Varying a minibinder against ribosomal protein bL9

The binder covered a surface of large ribosomal subunit protein bL9 that combined a group of aromatic side chains, bordered by lysines, with a more polar patch containing serines and an aspartate. The binder itself was a 77-residue miniprotein with three helices, the first of which supplied much of the interface. However believable they seem, all structures and binding effects described here were computed, not measured.

Target sequence: MQVILLENISKLGKIGDQVNVKNGFGRNYLLKFNKALRVNKENVDYVNKKKDELTKKNNELKRKFKEIASIINNKKINFTKESKDNGELYASLKPREIASQINKNFKTDVAPSQIVLKEDLNKIGSFKIQLDLFSEVSAKLIIEINK

Starting binder: GHNVDLDNMPAEDLAVFVNAFFRRMIYHYEKKGEEAKAEAVAAMRERYLKRFGVKSFDDLDNAQFAEFYELFDGLPQ

In silico complex, binder last:
């Protein structure tokens, strides 16, 4: 399907770009979350007329998340969790828990969907994780799970 | 005219989009208080990873991504 972008998406395009995507990805991600519109005359005219406004909003959000990144980058957060004798947790640490603690500690507004876990955090230890805060804006965080 | 075509995108870039999709969908249902639907999305993600014998979409190649998209496009919703 063809869509026109409402926001800058790294590796896909800029606001106003028309891109060809798989139907499932287009419907269930880009359209569902208002990241793009279907290409038709009305939508193309709308996006072209609003391009400067959409670009300004994108730049403001990017600036906001760059500031959040500077606050949290390379910071450490601690969790106290019950573990088995071998250090294994009874339940893996979840993105919702991590986002909640980040926001509490640093007074930020990080969503669970912005937390990248490449593997389950299911044992005592120190783990470096990535946050994908915005297009081309990321941060690293150190998760310490104790006890 | 197209600037980018997903069929010609490197597998590492496709993985970024697919991973972001699952994280965003899970959060979408969690935010709405629809925990059963969030769990269903997480289970769907795990079924795809198990089908390809990988721990992450980061480990798929372009041929495996082509198969993934055929299965994904066939889902209702």
């Amino acid at each position: 399907m063809q869509v026109i972008l409402l926001e800058n998406i790294s590796k896909l395009g800029k606001i106003g770009d028309q891109v060809n995507v798989k139907n499932g990805f287009g419907r269930n991600y880009l359209l569902k979350f208002n990241k793009a519109l279907r290409v038709n005359k009305e939508n193309v005219d709308y996006v072209n007329k609003k391009k400067d406004e959409l670009t300004k909003k994108n730049n403001e959000l990017k600036r906001k998340f760059k500031e959040i990144a500077s606050i949290i980058n390379n910071k450490k957060i601690n969790f106290t969790k019950e573990s088995k004798d071998n250090g294994e947790l009874y339940a893996s640490l979840k993105p919702r828990e991590i986002a909640s603690q980040i926001n509490k500690n640093f007074k930020t507004d990080v969503a669970p969907s912005q937390i990248v876990l490449k593997e389950d955090l299911n044992k005592i230890g120190s783990f470096k994780i990535q946050l994908d805060l915005f297009s081309e804006v990321s941060a690293k965080l150190i998760i310490e799970i104790n006890k | 005219g197209h600037n980018v075509d997903l069929d010609n995108m490197p597998a590492e870039d496709l993985a970024v989009f697919v991973n972001a999709f699952f994280r965003r969908m899970i959060y979408h249902y969690e935010k709405k208080g629809e925990e059963a639907k969030a769990e269903a999305v997480a289970a769907m993600r795990e079924r795809y990873l198990k089908r390809f014998g990988v721990k992450s979409f980061d480990d798929l190649d372009n041929a495996q991504f082509a198969e993934f998209y055929e299965l994904f496009d066939g889902l209702p919703q």

Each round mutated the incumbent, meaning the best design so far, and was judged against it.

Round 1 tested R23E in the first helix. Binder R23 formed a salt bridge with target D132 and lay against target S113, hydrogen bonding to its backbone. The variant was a poorer predicted binder, so the starting design remained the incumbent. No reliable bound arrangement emerged, leaving the new contacts unknown, but the charge reversal plausibly turned attraction to D132 into repulsion.

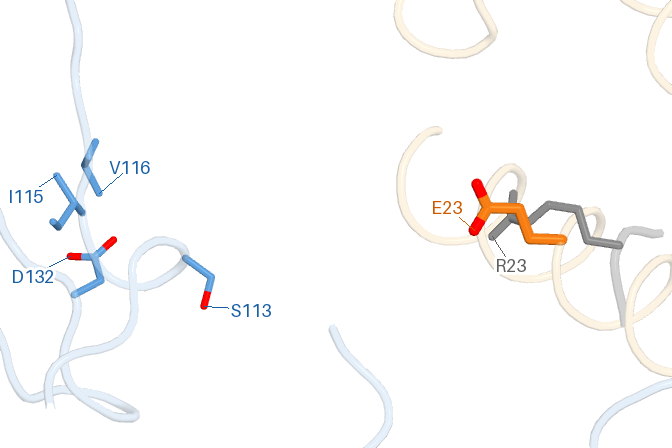
R23E, with the old side chain in gray, the new one in orange, and target S113, I115, V116 and D132 in blue. Each close-up shows one of several predicted models, with close polar atoms joined by dashes; only those that persist from model to model count as bonds in the text.

Round 2 introduced L75E in the binder's C-terminal tail, where the leucine had no lasting contact with the target. Predicted affinity increased greatly, and the variant became the incumbent. E75 made a backbone hydrogen bond to target R27, and binder D13 gained a salt bridge with target K11, although a few other contacts were lost. An acid probably suited this positively charged neighborhood better than an unengaged hydrophobic side chain.

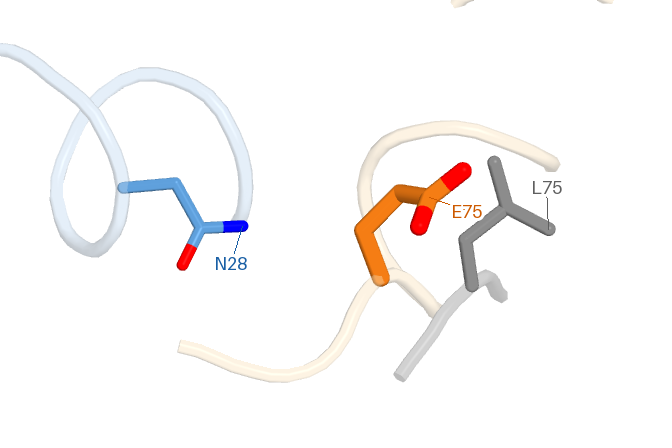
L75E beside target N28.

Round 3 combined F17L and A20E in the first helix. Binder F17 rested on target K11, L12 and F25, while A20 only grazed target D132. The pair was predicted to be helpful, and both were carried forward. L17 retained only the F25 contact, E20 lightly brushed target S10, Y29 and S135, and binder R24 lost its salt bridge to target D132. These contacts did not explain the gain, and neither mutation could be credited alone.

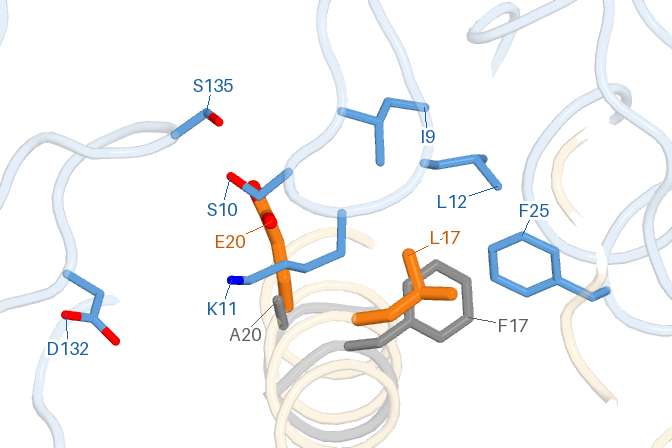
F17L and A20E among target S10, K11, L12, F25, D132 and S135.

Round 4 paired D73L with G74E in the third helix. Binder D73 touched target N23 and made hydrogen bonds involving backbone atoms with target G24 and R27; G74 had no regular partner. Predicted affinity decreased, and both were dropped. L73 lay against target N23 and G24 without those hydrogen bonds, and E74 found no steady contact. The lost polar bonds were the likeliest cause, though G74E may have contributed.

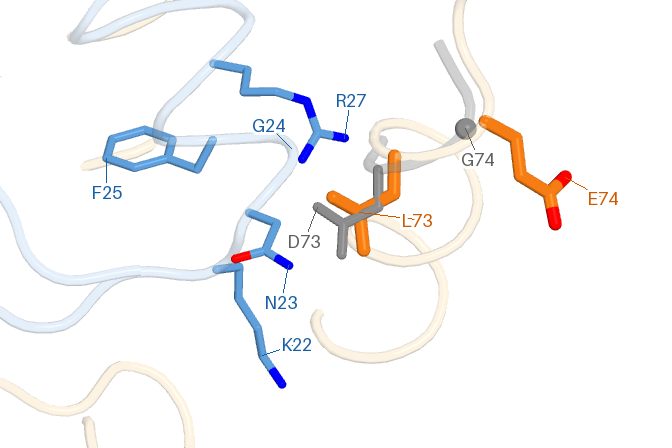
D73L and G74E with target K22, N23, G24, F25 and R27.

Round 5 tried H2K near the binder's N-terminus, where the histidine leaned on target D17. Predicted affinity was essentially unchanged, and the incumbent stayed. The lysine merely skimmed target Q18 and V19, suggesting that the original contact had contributed little.

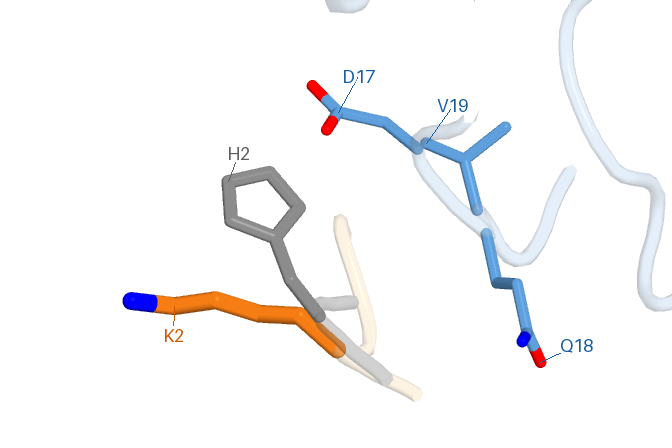
H2K near target D17, Q18 and V19.

Round 6 made Y27N in the first helix, replacing a ring that sat against target A111 and Q114. The mutation was predicted to be harmful and was discarded. N27 hydrogen bonded to target S113 but gave up the ring's contacts. A small polar group apparently could not make up for the surface that tyrosine had covered.

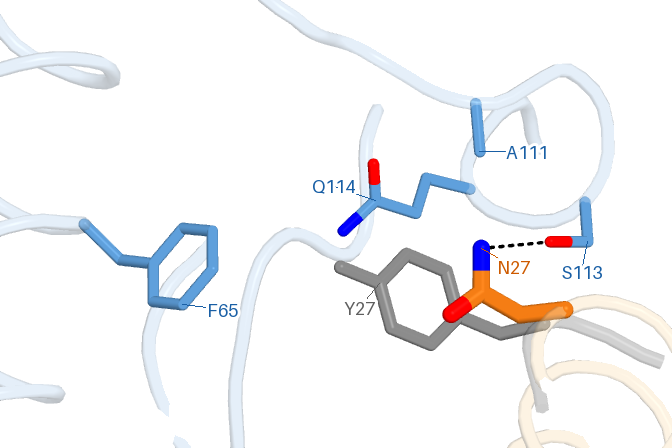
Y27N with target F65, A111, S113 and Q114.

Round 7 examined Y29M, also in the first helix, where binder Y29 met target F33. The result was a poorer predicted binder, so the tyrosine stayed. Methionine still reached F33, and binder H28 gained a hydrogen bond to target K35, but binder M9 left target K11 and binder E75 lost a backbone hydrogen bond to target N28. Either these losses or a preference for ring-to-ring packing could have been responsible.

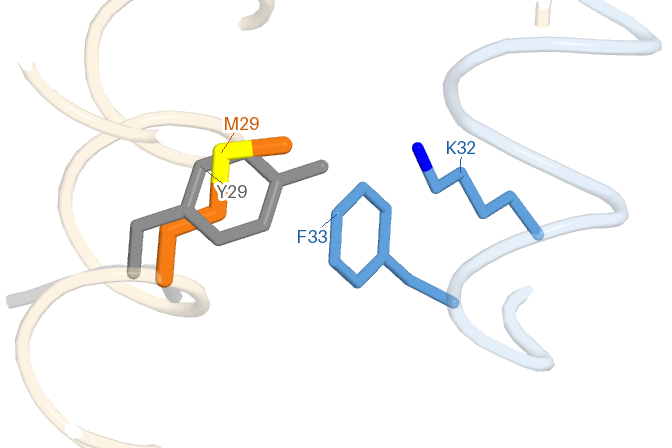
Y29M next to target K32 and F33.

Round 8 tested E30I at the next position. Binder E30 lay against target S113 and hydrogen bonded to both its side chain and its backbone. Predicted affinity decreased, and the incumbent stood. Isoleucine, whose side chain cannot form such bonds, hardly reached the serine. That loss probably outweighed a new hydrogen bond between binder Y29 and target K32.

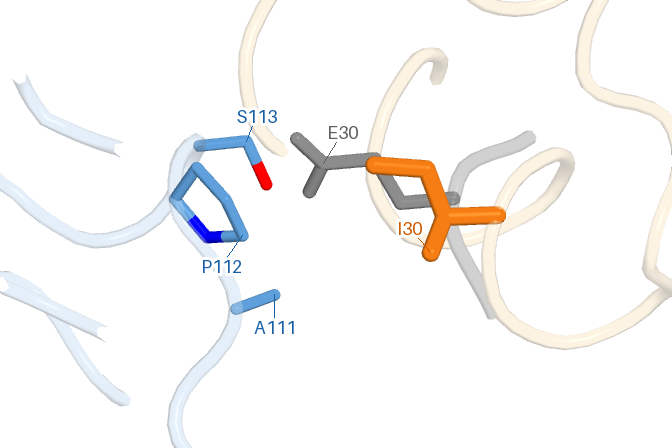
E30I facing target A111, P112 and S113.

Round 9 joined L6Y, in the N-terminal loop, with D13L, in the first helix. Binder L6 was in faint contact with target L12, N20, V21 and K22, while D13 formed a salt bridge with target K11. Together the mutations were predicted to be harmful, and neither was kept. Y6 settled against target K22, whose salt bridge with binder D7 disappeared, and L13 scarcely met K11. Losing the charge pairing at both lysines was a plausible cause, but the blame could not be divided.

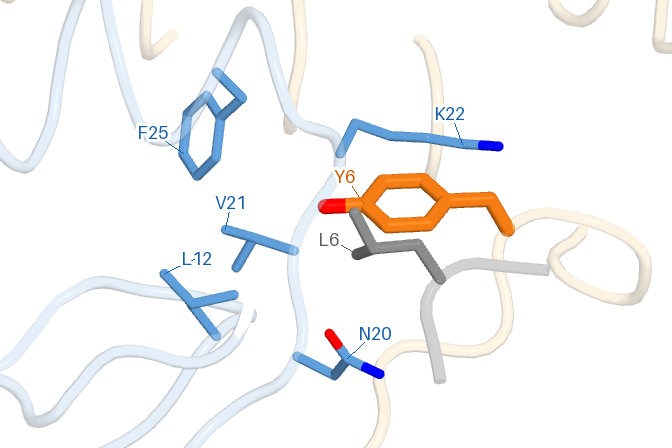
L6Y among target L12, N20, V21, K22 and F25.

Round 10 introduced R24S in the first helix, where the arginine lay against target Y29 and F134. This gave a better predicted binder, which became the incumbent. Serine kept the contact with target Y29, while binder R23 took up the one with F134. Removing a bulky cation may have eased crowding or repulsion near target K35.

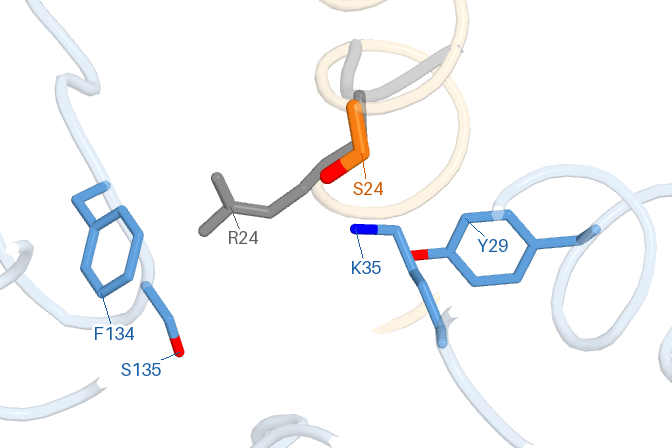
R24S with target Y29, K35, F134 and S135.

Round 11 combined V16E in the first helix with P76D in the tail. Binder V16 rested on target K11, and P76 grazed target N28. Predicted affinity decreased, so the pair was set aside. E16 gained a salt bridge with K11 and a hydrogen bond to target S10, while D76 remained marginal. However, binder E20 lost a hydrogen bond to target S135 and binder R23 left target F134, so the local gains may have come at a greater cost along the helix.

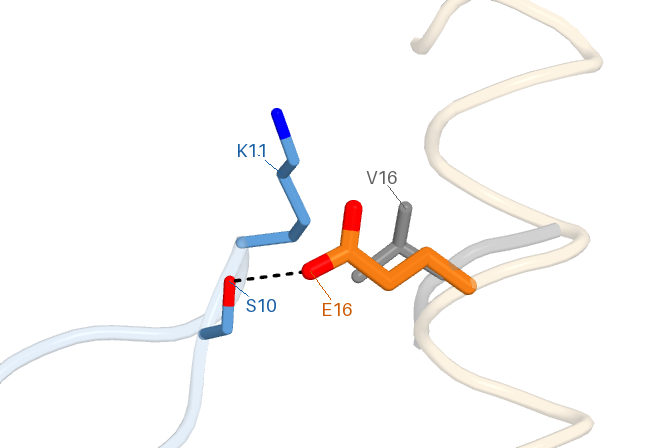
V16E beside target S10 and K11.

Round 12 tried Y69F in the third helix, where the tyrosine touched target K22. The mutation was predicted to be harmless but offered no advantage and was not adopted. Phenylalanine lay against target F25 instead, suggesting an even exchange of contacts and little need for the hydroxyl.

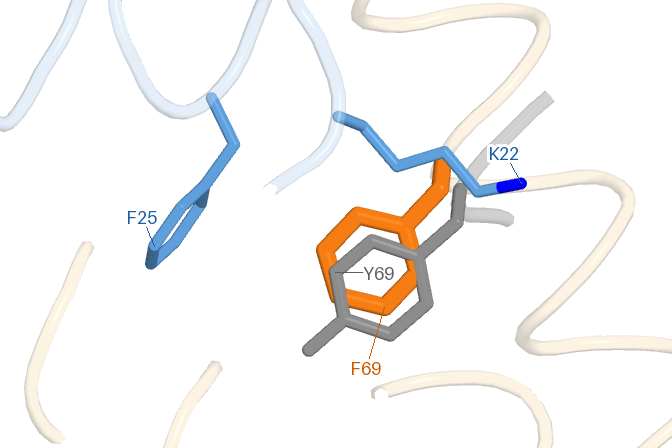
Y69F near target K22 and F25.

Round 13 returned to H2K, now with A36K in the second helix. In this incumbent, binder H2 hydrogen bonded to target D17 and paired backbone to backbone with target Q18; A36 had no stable contact. Predicted affinity stayed about level, and the incumbent was retained. K2 formed a salt bridge with D17 and backbone bonds with target Q18 and N20, while K36 remained unengaged. Polar bonds at an exposed chain end compete with water, which may explain their small value here.

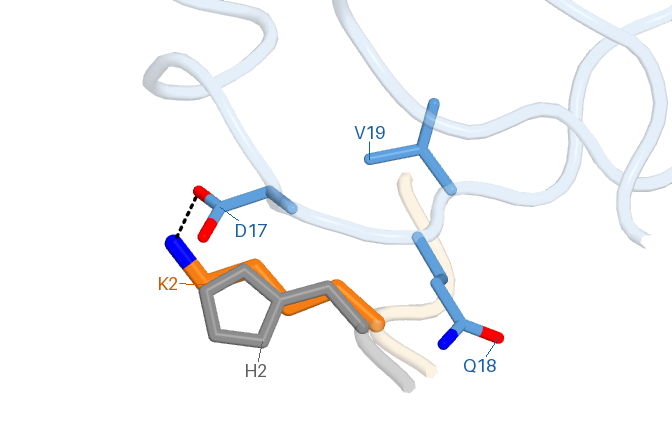
H2K alongside target D17, Q18 and V19.

Round 14 made F21M in the first helix, where the phenylalanine pressed against target F25 and Y29. Predicted affinity increased, and the variant took over as incumbent. Methionine kept both aromatic partners. Binder L17 shifted from target F25 to K11, and binder D73 regained its contact with target N23 and its backbone hydrogen bond to target R27. The flexible side chain may have fitted the rings more easily, letting nearby parts of the binder settle.

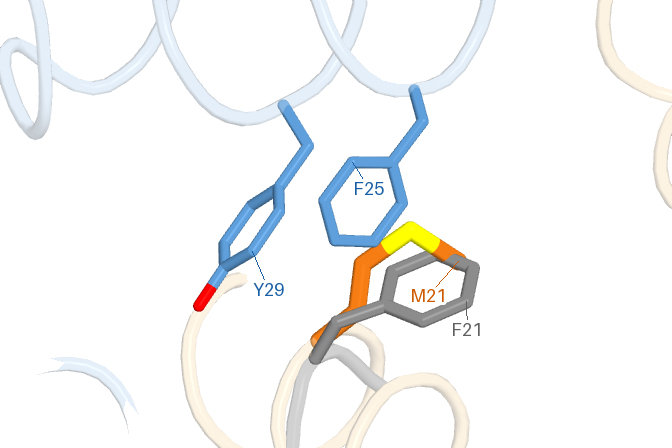
F21M against target F25 and Y29.

Round 15 paired E30I with the third-helix mutation F72S. Binder E30 still hydrogen bonded to target S113, and F72 covered target G24, F25 and N28. The variant was a poorer predicted binder and was rejected. I30 touched target A111 but lacked the bonds to S113, and S72 only skirted G24 and N28. Both losses could have mattered, but E30I had already been unfavorable alone, so the cost of F72S remained uncertain.

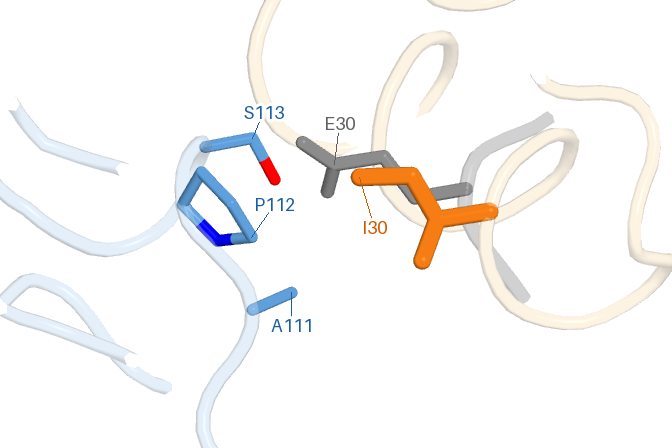
E30I with target A111, P112 and S113.

Round 16 repeated Y69F, with the binder's tyrosine now contacting both target K22 and F25. Again the mutation was predicted to be harmless, and the incumbent stayed. Phenylalanine preserved both contacts, supporting the inference that the ring mattered more than its hydroxyl.

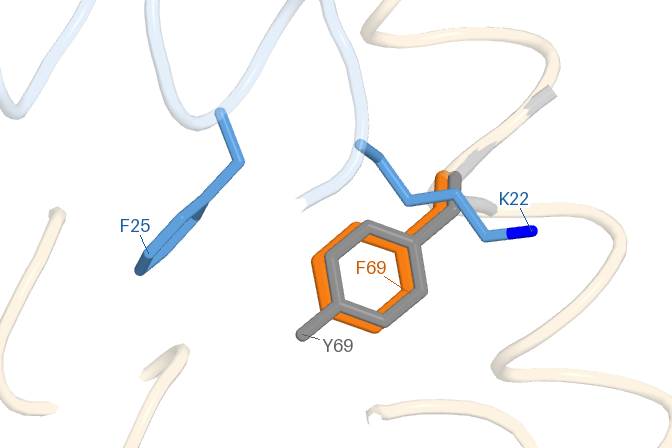
Y69F alongside target K22 and F25.

Round 17 tested H2S, where the binder's histidine now only brushed target D17, Q18 and V19. The variant was about as good a predicted binder as the incumbent and did not replace it. Serine touched D17 and paired its backbone with that of Q18. As with lysine, the side chain at this position seemed to matter little.

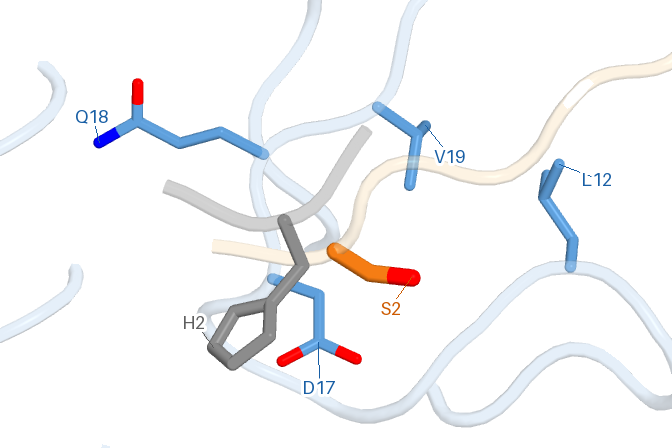
H2S near target L12, D17, Q18 and V19.

The best design overall was the incumbent from round 14, carrying F17L, A20E, F21M, R24S and L75E. It was a far better predicted binder than the starting design, and its interface was modelled with confidence.

Final binder: GHNVDLDNMPAEDLAVLVNEMFRSMIYHYEKKGEEAKAEAVAAMRERYLKRFGVKSFDDLDNAQFAEFYELFDGEPQ

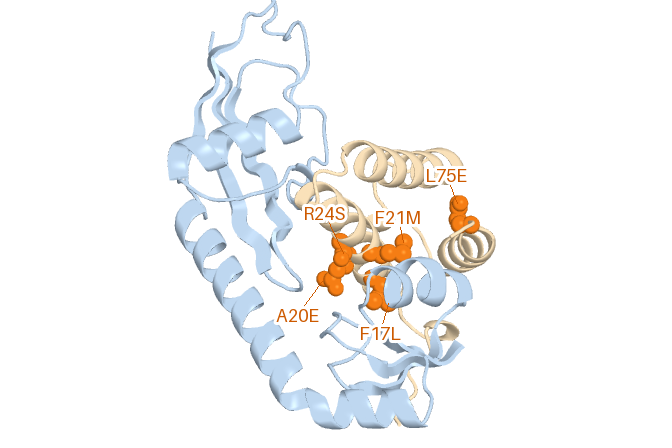
The whole final complex, with the target in pale blue, the binder in pale orange and the side chains that differ from the start as orange spheres.

Taken together, the predictions favored a binder that covered the target's aromatic patch and matched the polar groups around it. Against target F25 and Y29, they preferred methionine to phenylalanine at binder position 21, with a small serine rather than arginine nearby at 24. They favored tyrosines at binder positions 27 and 29, glutamate at 30 to hydrogen bond with target S113, and arginine at 23 near target D132. Glutamate at binder position 75, near target R27, gave the largest predicted gain. Binder L17 and E20 were supported only as a pair, and the case for keeping binder D13, F72 and D73 also rested on double mutations. Binder position 2 tolerated both replacements tried, and 69 accepted either aromatic ring.

The predictions argued against reversing the charge at binder position 23, giving up the rings at 27 and 29, or replacing acids engaged in hydrogen bonds or salt bridges with hydrophobic side chains. They also gave no reason to add a salt bridge at the expense of contacts already in place.